# Reading a nanobody interface with SMI1

The target is the cell wall assembly regulator SMI1 from Kribbella, possibly one domain of it: MMDLNSFLVAYRSWLRGIVPGLDGAFRGPAEDAALDRYEDAVGAELPGELGQLWRIHDGEAGPEPSGGTIGGLVFLGVERSLSEWAMWSSIRAETSDADLQALSTFSESVPAEAVQSEYSAAGWLPILKESMEANYLGPDLAPGPGGVPGQVINFGRDEDRKVVISRSMSDLLGFLTSEAERGEFVVSSVHPGGQPVLAHRRGRLISVLCDLAESRGPLA

The starting binder is a 125-residue nanobody: QVQLQESGGGLVQAGGSLRLSCAASGHWLILKIRGWFRQAPGKEREFVGAIPLSRGIASYADSVKDRFTISRDNAKNTVYLEMNNLKPEDTAVYYCAAGFSGLGRWGEANAYDYWGQGTQVTVSS

The target site has a helical face, including Ile91, Leu103 and Phe106, beside loops bearing Glu130, Arg157, Asp158, Asp160 and Arg204. All structures and binding outcomes here are computed, and none comes from an assay.

Substitutions are in the binder, and each design is compared with the best so far, its parent. Numbering is sequential, not by an antibody scheme.

## Leu29Ile and Ser54Asn

Problem: Leu29 in CDR1 rests against target Met87, Ile91, Ala134 and Arg157, while Ser54 in CDR2 hydrogen-bonds to target Asp158. Do these substitutions undermine what the parent does well?

Solution: No, predicted binding keeps pace, and the parent stays. Ile29 keeps the same partners, as suits a similar hydrophobe. Asn54 only grazes target Arg157 and Asp158, suggesting that the serine's bond matters little.

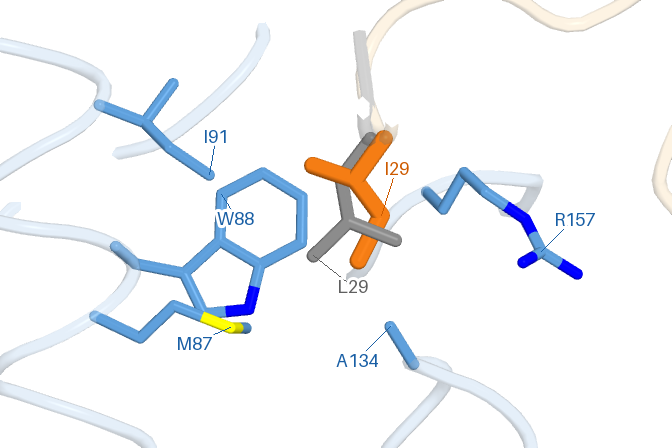
Leu29Ile by target Met87, Ile91, Ala134 and Arg157, with the old side chain gray, the new orange and target residues blue. Here and below, any dashes link polar atoms that lie close in one sampled model; the text goes by what most predictions agree on, which may be fewer bonds.

## Leu53Thr and Phe100Gln

Problem: Leu53 in CDR2 brushes target Arg157, and Phe100 in CDR3 lies against target Asp99, Ala102 and Leu103. Is binding tightened or loosened?

Solution: Greatly loosened, by the look of the prediction, which finds no reliable pose. Losing an aromatic ring from a partly nonpolar patch is a plausible cause, though Thr53 may contribute.

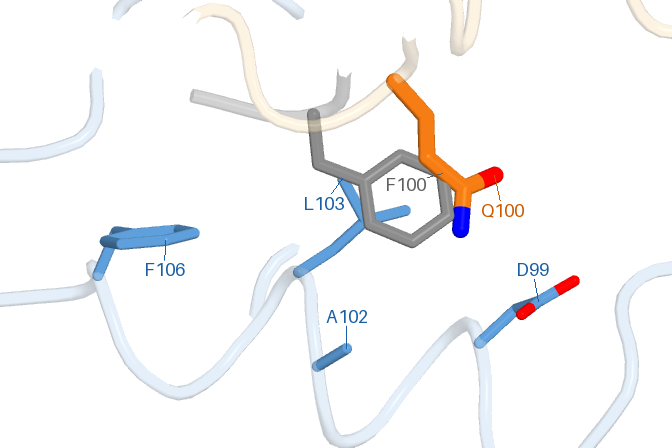
Phe100Gln by target Asp99, Ala102, Leu103 and Phe106.

## Gly102Pro

Problem: Gly102 in CDR3 makes no lasting target contact. Does the proline design outperform the parent?

Solution: Yes, it is predicted to, and it becomes the parent. Pro102 sits against target Phe106. Proline probably offers the aromatic ring a nonpolar surface while stiffening the loop.

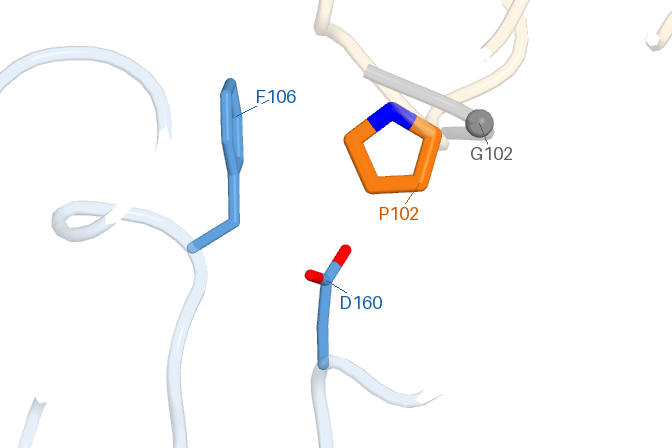
Gly102Pro by target Phe106 and Asp160.

## Lys32Arg and Asp113Gln

Problem: Lys32 in CDR1 forms a salt bridge with target Asp160, while Asp113 in CDR3 has no steady partner. Is this design a stronger binder or a weaker one?

Solution: A stronger one in the model, and both substitutions carry forward. Arg32 keeps the bridge, leans on target Tyr119 and Arg157, and hydrogen-bonds to the latter's backbone. The binder's Leu29 backbone also bonds to target Tyr119. Arginine's broader charged tip may explain the gain, but Gln113, though making no contact, could share the credit.

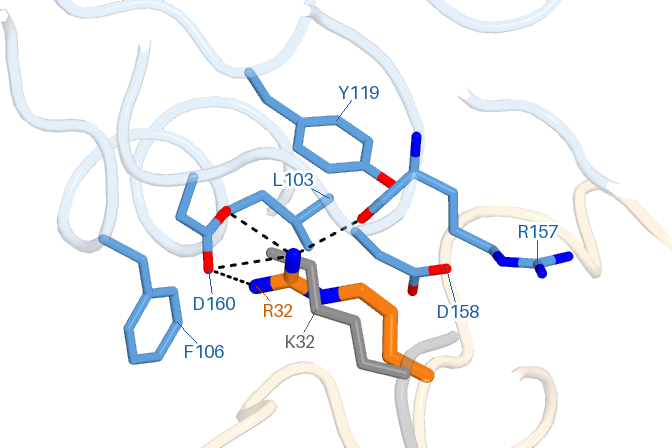
Lys32Arg by target Tyr119, Arg157, Asp158 and Asp160.

## Pro52Ser

Problem: Pro52 in CDR2 has no stable contact with the target. Can the serine design out-bind the parent?

Solution: No, it is predicted to fall short. Ser52 has no partner either, but binder Arg55 loses its bridge to target Glu130, and binder Leu29 its bond to target Tyr119. Proline may hold the loop in shape.

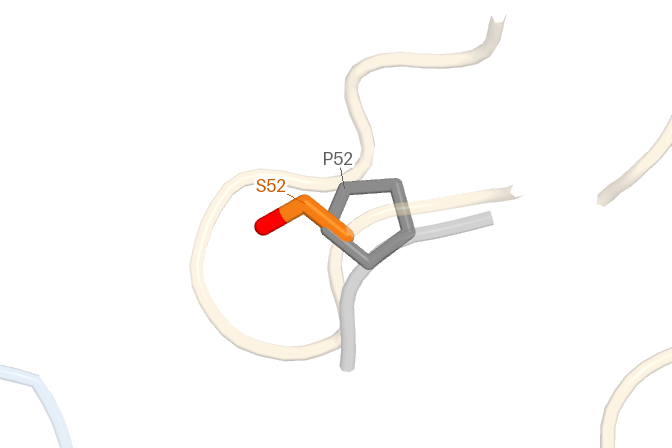
Pro52Ser, with no target residue close enough to draw.

## Glu108Ser

Problem: Glu108 in CDR3 lacks a steady target partner. Statement: Glu108Ser would impair recognition. True?

Solution: Not true; predicted recognition stays steady, and the parent is kept. Ser108 is likewise unengaged, so the charge here seems unimportant.

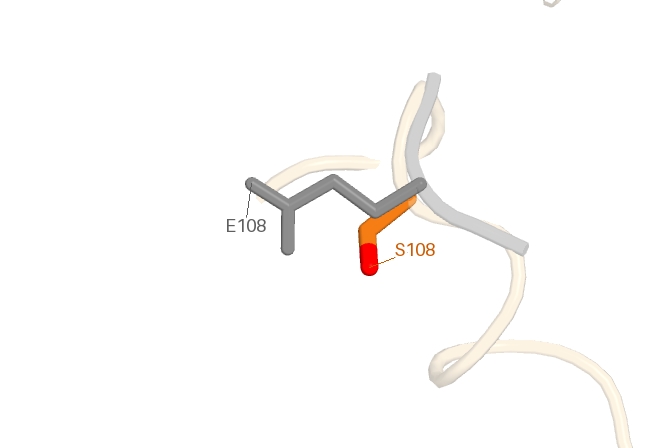
Glu108Ser, with no target residue close enough to draw.

## Arg32Ile and Arg55Leu

Problem: Arg32 engages target Tyr119, Arg157 and Asp160. Arg55 in CDR2 bridges to target Glu130, near the like-charged target Arg204. Do these substitutions undermine the parent's hold?

Solution: Yes, severely in the prediction, and no dependable pose emerges. Neither hydrophobe can pair with an acid, which likely matters, though their separate costs are unknown.

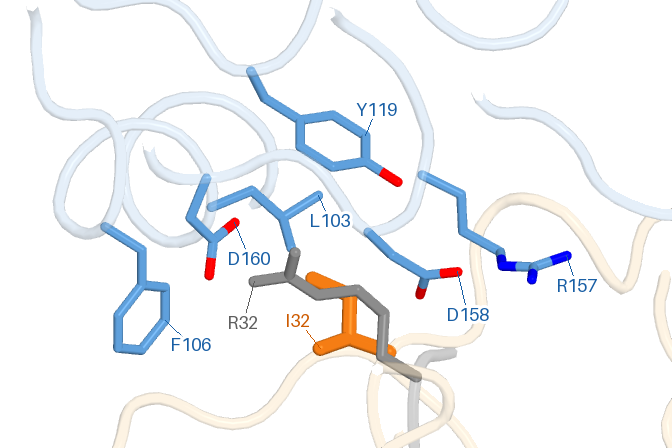
Arg32Ile by target Tyr119, Arg157, Asp158 and Asp160.

## Ile30Glu and Ser101Ala

Problem: Ile30 in CDR1 touches target Leu103, and Ser101 in CDR3 touches target Phe106. Is binding tightened or loosened?

Solution: Much loosened, judging by the model. Glu30 lies against target Ile91 instead, Ala101 loses its contact, and binder His27, Leu29 and Phe100 each shed an interaction. A charge probably suits this nonpolar patch poorly, but Ala101 may also cost something.

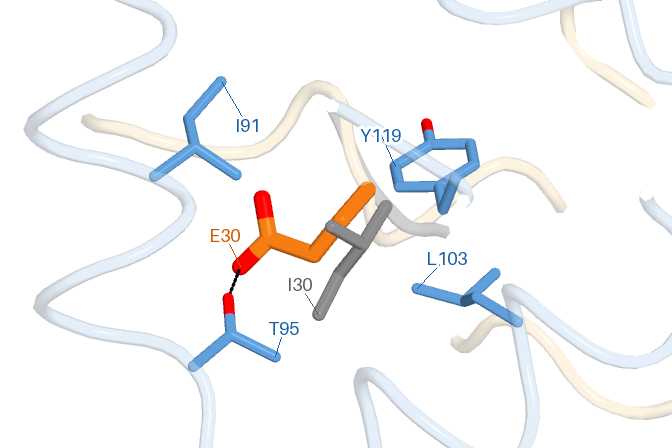
Ile30Glu by target Ile91, Thr95, Leu103 and Tyr119.

## His27Lys and Pro102Met

Problem: His27 in CDR1 rests on target Ile91 and Glu94, hydrogen-bonding to the glutamate's side chain and backbone. Pro102 meets target Phe106. Does this design outperform the parent?

Solution: No, it is predicted to underperform badly. Lys27 keeps the packing without the bonds, and Met102 leaves target Phe106, which the binder's own Leu103 now touches. Binder contacts with target Tyr119 also disappear. Both flexible chains may fit less well than the rings they replace.

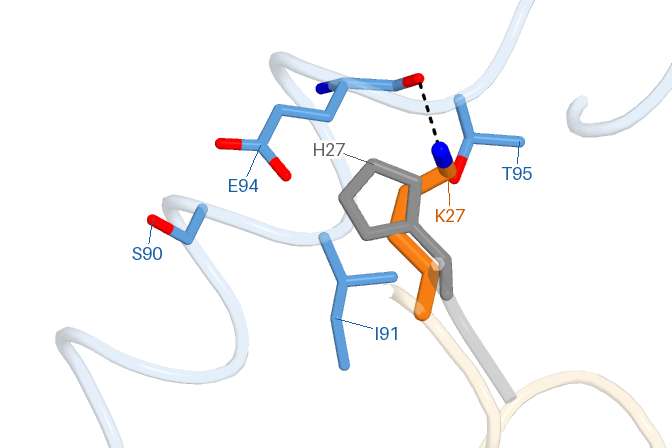
His27Lys by target Ser90, Ile91, Glu94 and Thr95.

## Arg32Met and Tyr114Thr

Problem: Arg32 pairs with target Asp160 beside Tyr119 and Arg157, while Tyr114 in CDR3 hydrogen-bonds to target Asp99. Is this a stronger binder or a weaker one?

Solution: A far weaker one by prediction, with no trustworthy pose. Methionine lacks the charge and threonine probably lacks the reach, so either could be responsible.

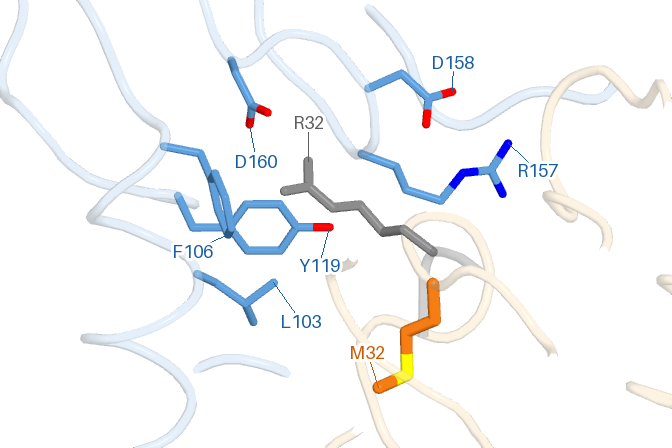
Arg32Met, laid onto the earlier design's pose, by target Tyr119, Arg157, Asp158 and Asp160.

## Arg55Ser

Problem: Arg55 lies between an attractive target Glu130 and a repulsive target Arg204. Can the serine design out-bind the parent?

Solution: No, the prediction is a tie, and the parent stays. Ser55 has no lasting contact, and binder Leu29 loses its bond to target Tyr119. Attraction and repulsion may roughly cancel at position 55, which casts more suspicion on Arg32Ile in the earlier pair.

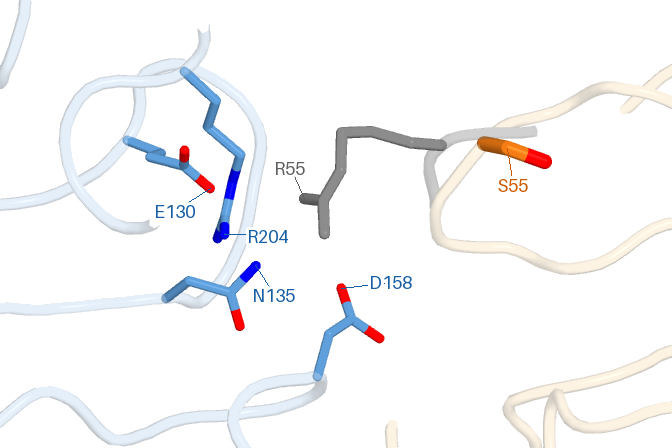
Arg55Ser by target Glu130, Asn135, Asp158 and Arg204.

## Arg34Val and Ser54Tyr

Problem: Arg34 in CDR1 has no steady target partner, and Ser54 now only skims target Glu133, Arg157 and Asp158. Statement: these substitutions would impair recognition. True?

Solution: Not true; predicted recognition improves, and this design becomes the parent. Tyr54 lies against target Glu130, Glu133 and Asp158 and hydrogen-bonds to Glu130 and Arg204. Binder Arg32 trades its contacts with target Tyr119 and Arg157 for a second bridge, to Asp158, while the binder's Leu29 and Leu31 backbones bond to target Arg157. Tyrosine plausibly spans a gap that serine cannot, although Val34, still out of contact, could act indirectly.

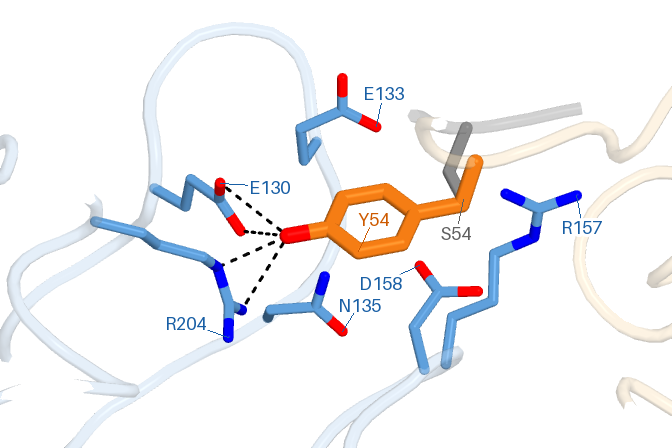
Ser54Tyr by target Glu130, Glu133, Asp158 and Arg204.

## Arg105Tyr

Problem: Arg105 in CDR3 makes no persistent target contact. Does tyrosine undermine what the parent does well?

Solution: No, modelled binding keeps pace, and the parent is retained. Tyr105 finds no partner, which may explain the tie. Binder Arg32 regains its contacts with target Arg157 without evident benefit.

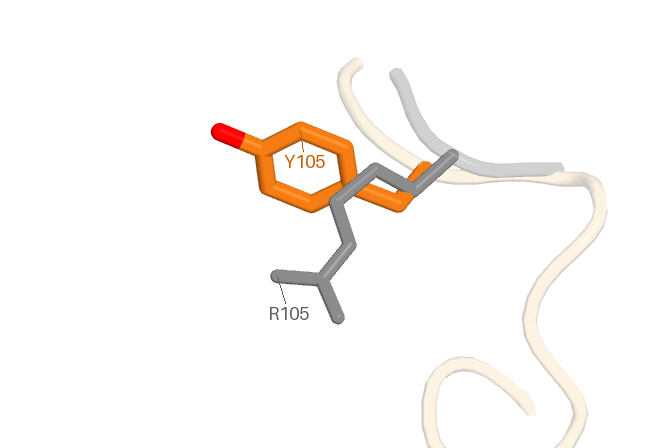
Arg105Tyr, with no target residue close enough to draw.

## Tyr54Ser and Arg55Ser

Problem: Tyr54 engages target Glu130, Glu133, Asp158 and Arg204, and Arg55 also meets Glu130 and Arg204. Is binding tightened or loosened?

Solution: Sharply loosened, going by the prediction. Ser54 touches only target Asp158, and Ser55 nothing steadily. Binder Arg32 loses its bridge to target Asp158, and the binder's Leu53 backbone its bond to target Arg157. Since Arg55Ser was tolerated in an earlier parent, losing tyrosine is the likelier cause, though the two may interact.

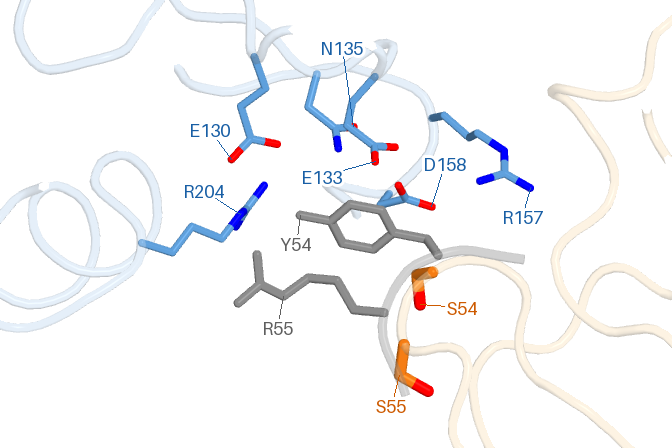
Tyr54Ser and Arg55Ser by target Glu130, Glu133, Asp158 and Arg204.

## Trp28Thr

Problem: Trp28 in CDR1 makes only glancing contact with target Arg157. Does the threonine design outperform the parent?

Solution: No, they are predicted to perform alike, so the parent stays. Thr28 grazes the same residue, suggesting that the large ring adds little. Binder Leu53 and Arg55 lose their links to target Arg157 and Glu130 at no clear cost.

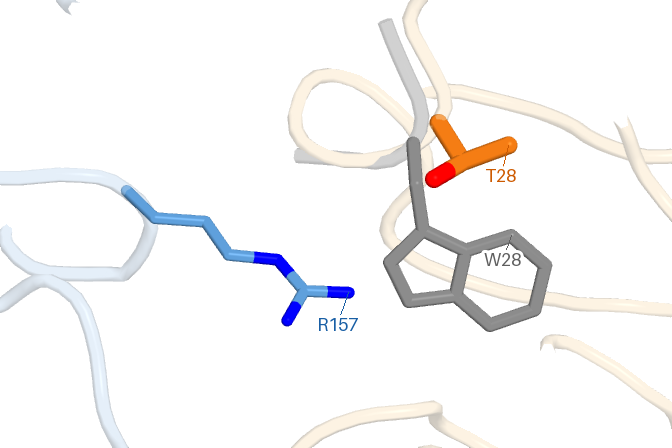
Trp28Thr by target Arg157.

## Arg32Thr and Phe100Leu

Problem: Arg32 bridges target Asp158 and Asp160, and Phe100 covers target Asp99, Ala102 and Leu103. Is this a stronger binder or a weaker one?

Solution: A much weaker one, as computed, and it cannot be placed with confidence. Threonine cannot form the bridges and leucine offers less surface, so both are suspects.

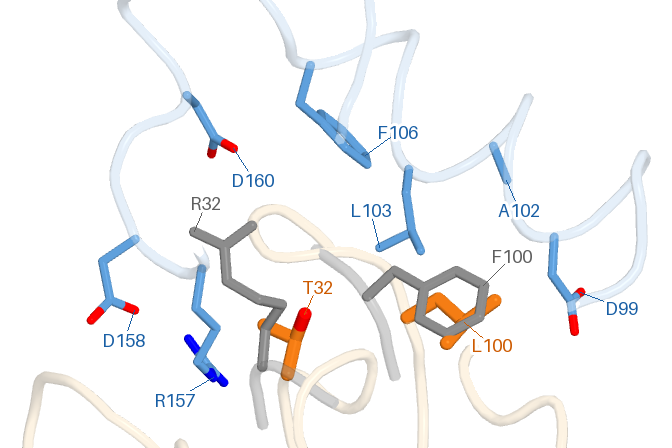
Phe100Leu and Arg32Thr by target Asp99, Ala102, Leu103, Asp158 and Asp160.

## What the target wants

The best design carries Lys32Arg, Arg34Val, Ser54Tyr, Gly102Pro and Asp113Gln, and is predicted to bind far better than the start, with a confidently modelled interface: QVQLQESGGGLVQAGGSLRLSCAASGHWLILRIVGWFRQAPGKEREFVGAIPLYRGIASYADSVKDRFTISRDNAKNTVYLEMNNLKPEDTAVYYCAAGFSPLGRWGEANAYQYWGQGTQVTVSS

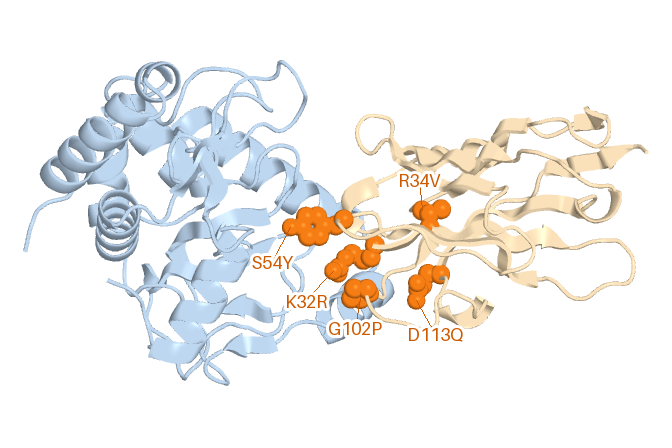
The final complex, with the target pale blue, the binder pale orange and side chains that differ from the start as orange spheres.

On the target's helical face, the predictions favor leucine or isoleucine at binder position 29, Ile30 and Phe100 against target Leu103, and Pro102 against target Phe106. Binder His27 and Tyr114 supply hydrogen bonds to target Glu94 and Asp99.

At the target's loops, they favor binder Arg32 for Asp158 and Asp160, binder Tyr54 between Glu130 and Arg204, and backbone bonds to Arg157. Binder positions 28, 55, 105 and 108 tolerate the single substitutions tried.

The predictions argue against an uncharged residue at binder position 32, an acid at 30, a smaller side chain at 100, and losing Pro52. Only the last of these is tested alone, so the others remain inferences from paired substitutions.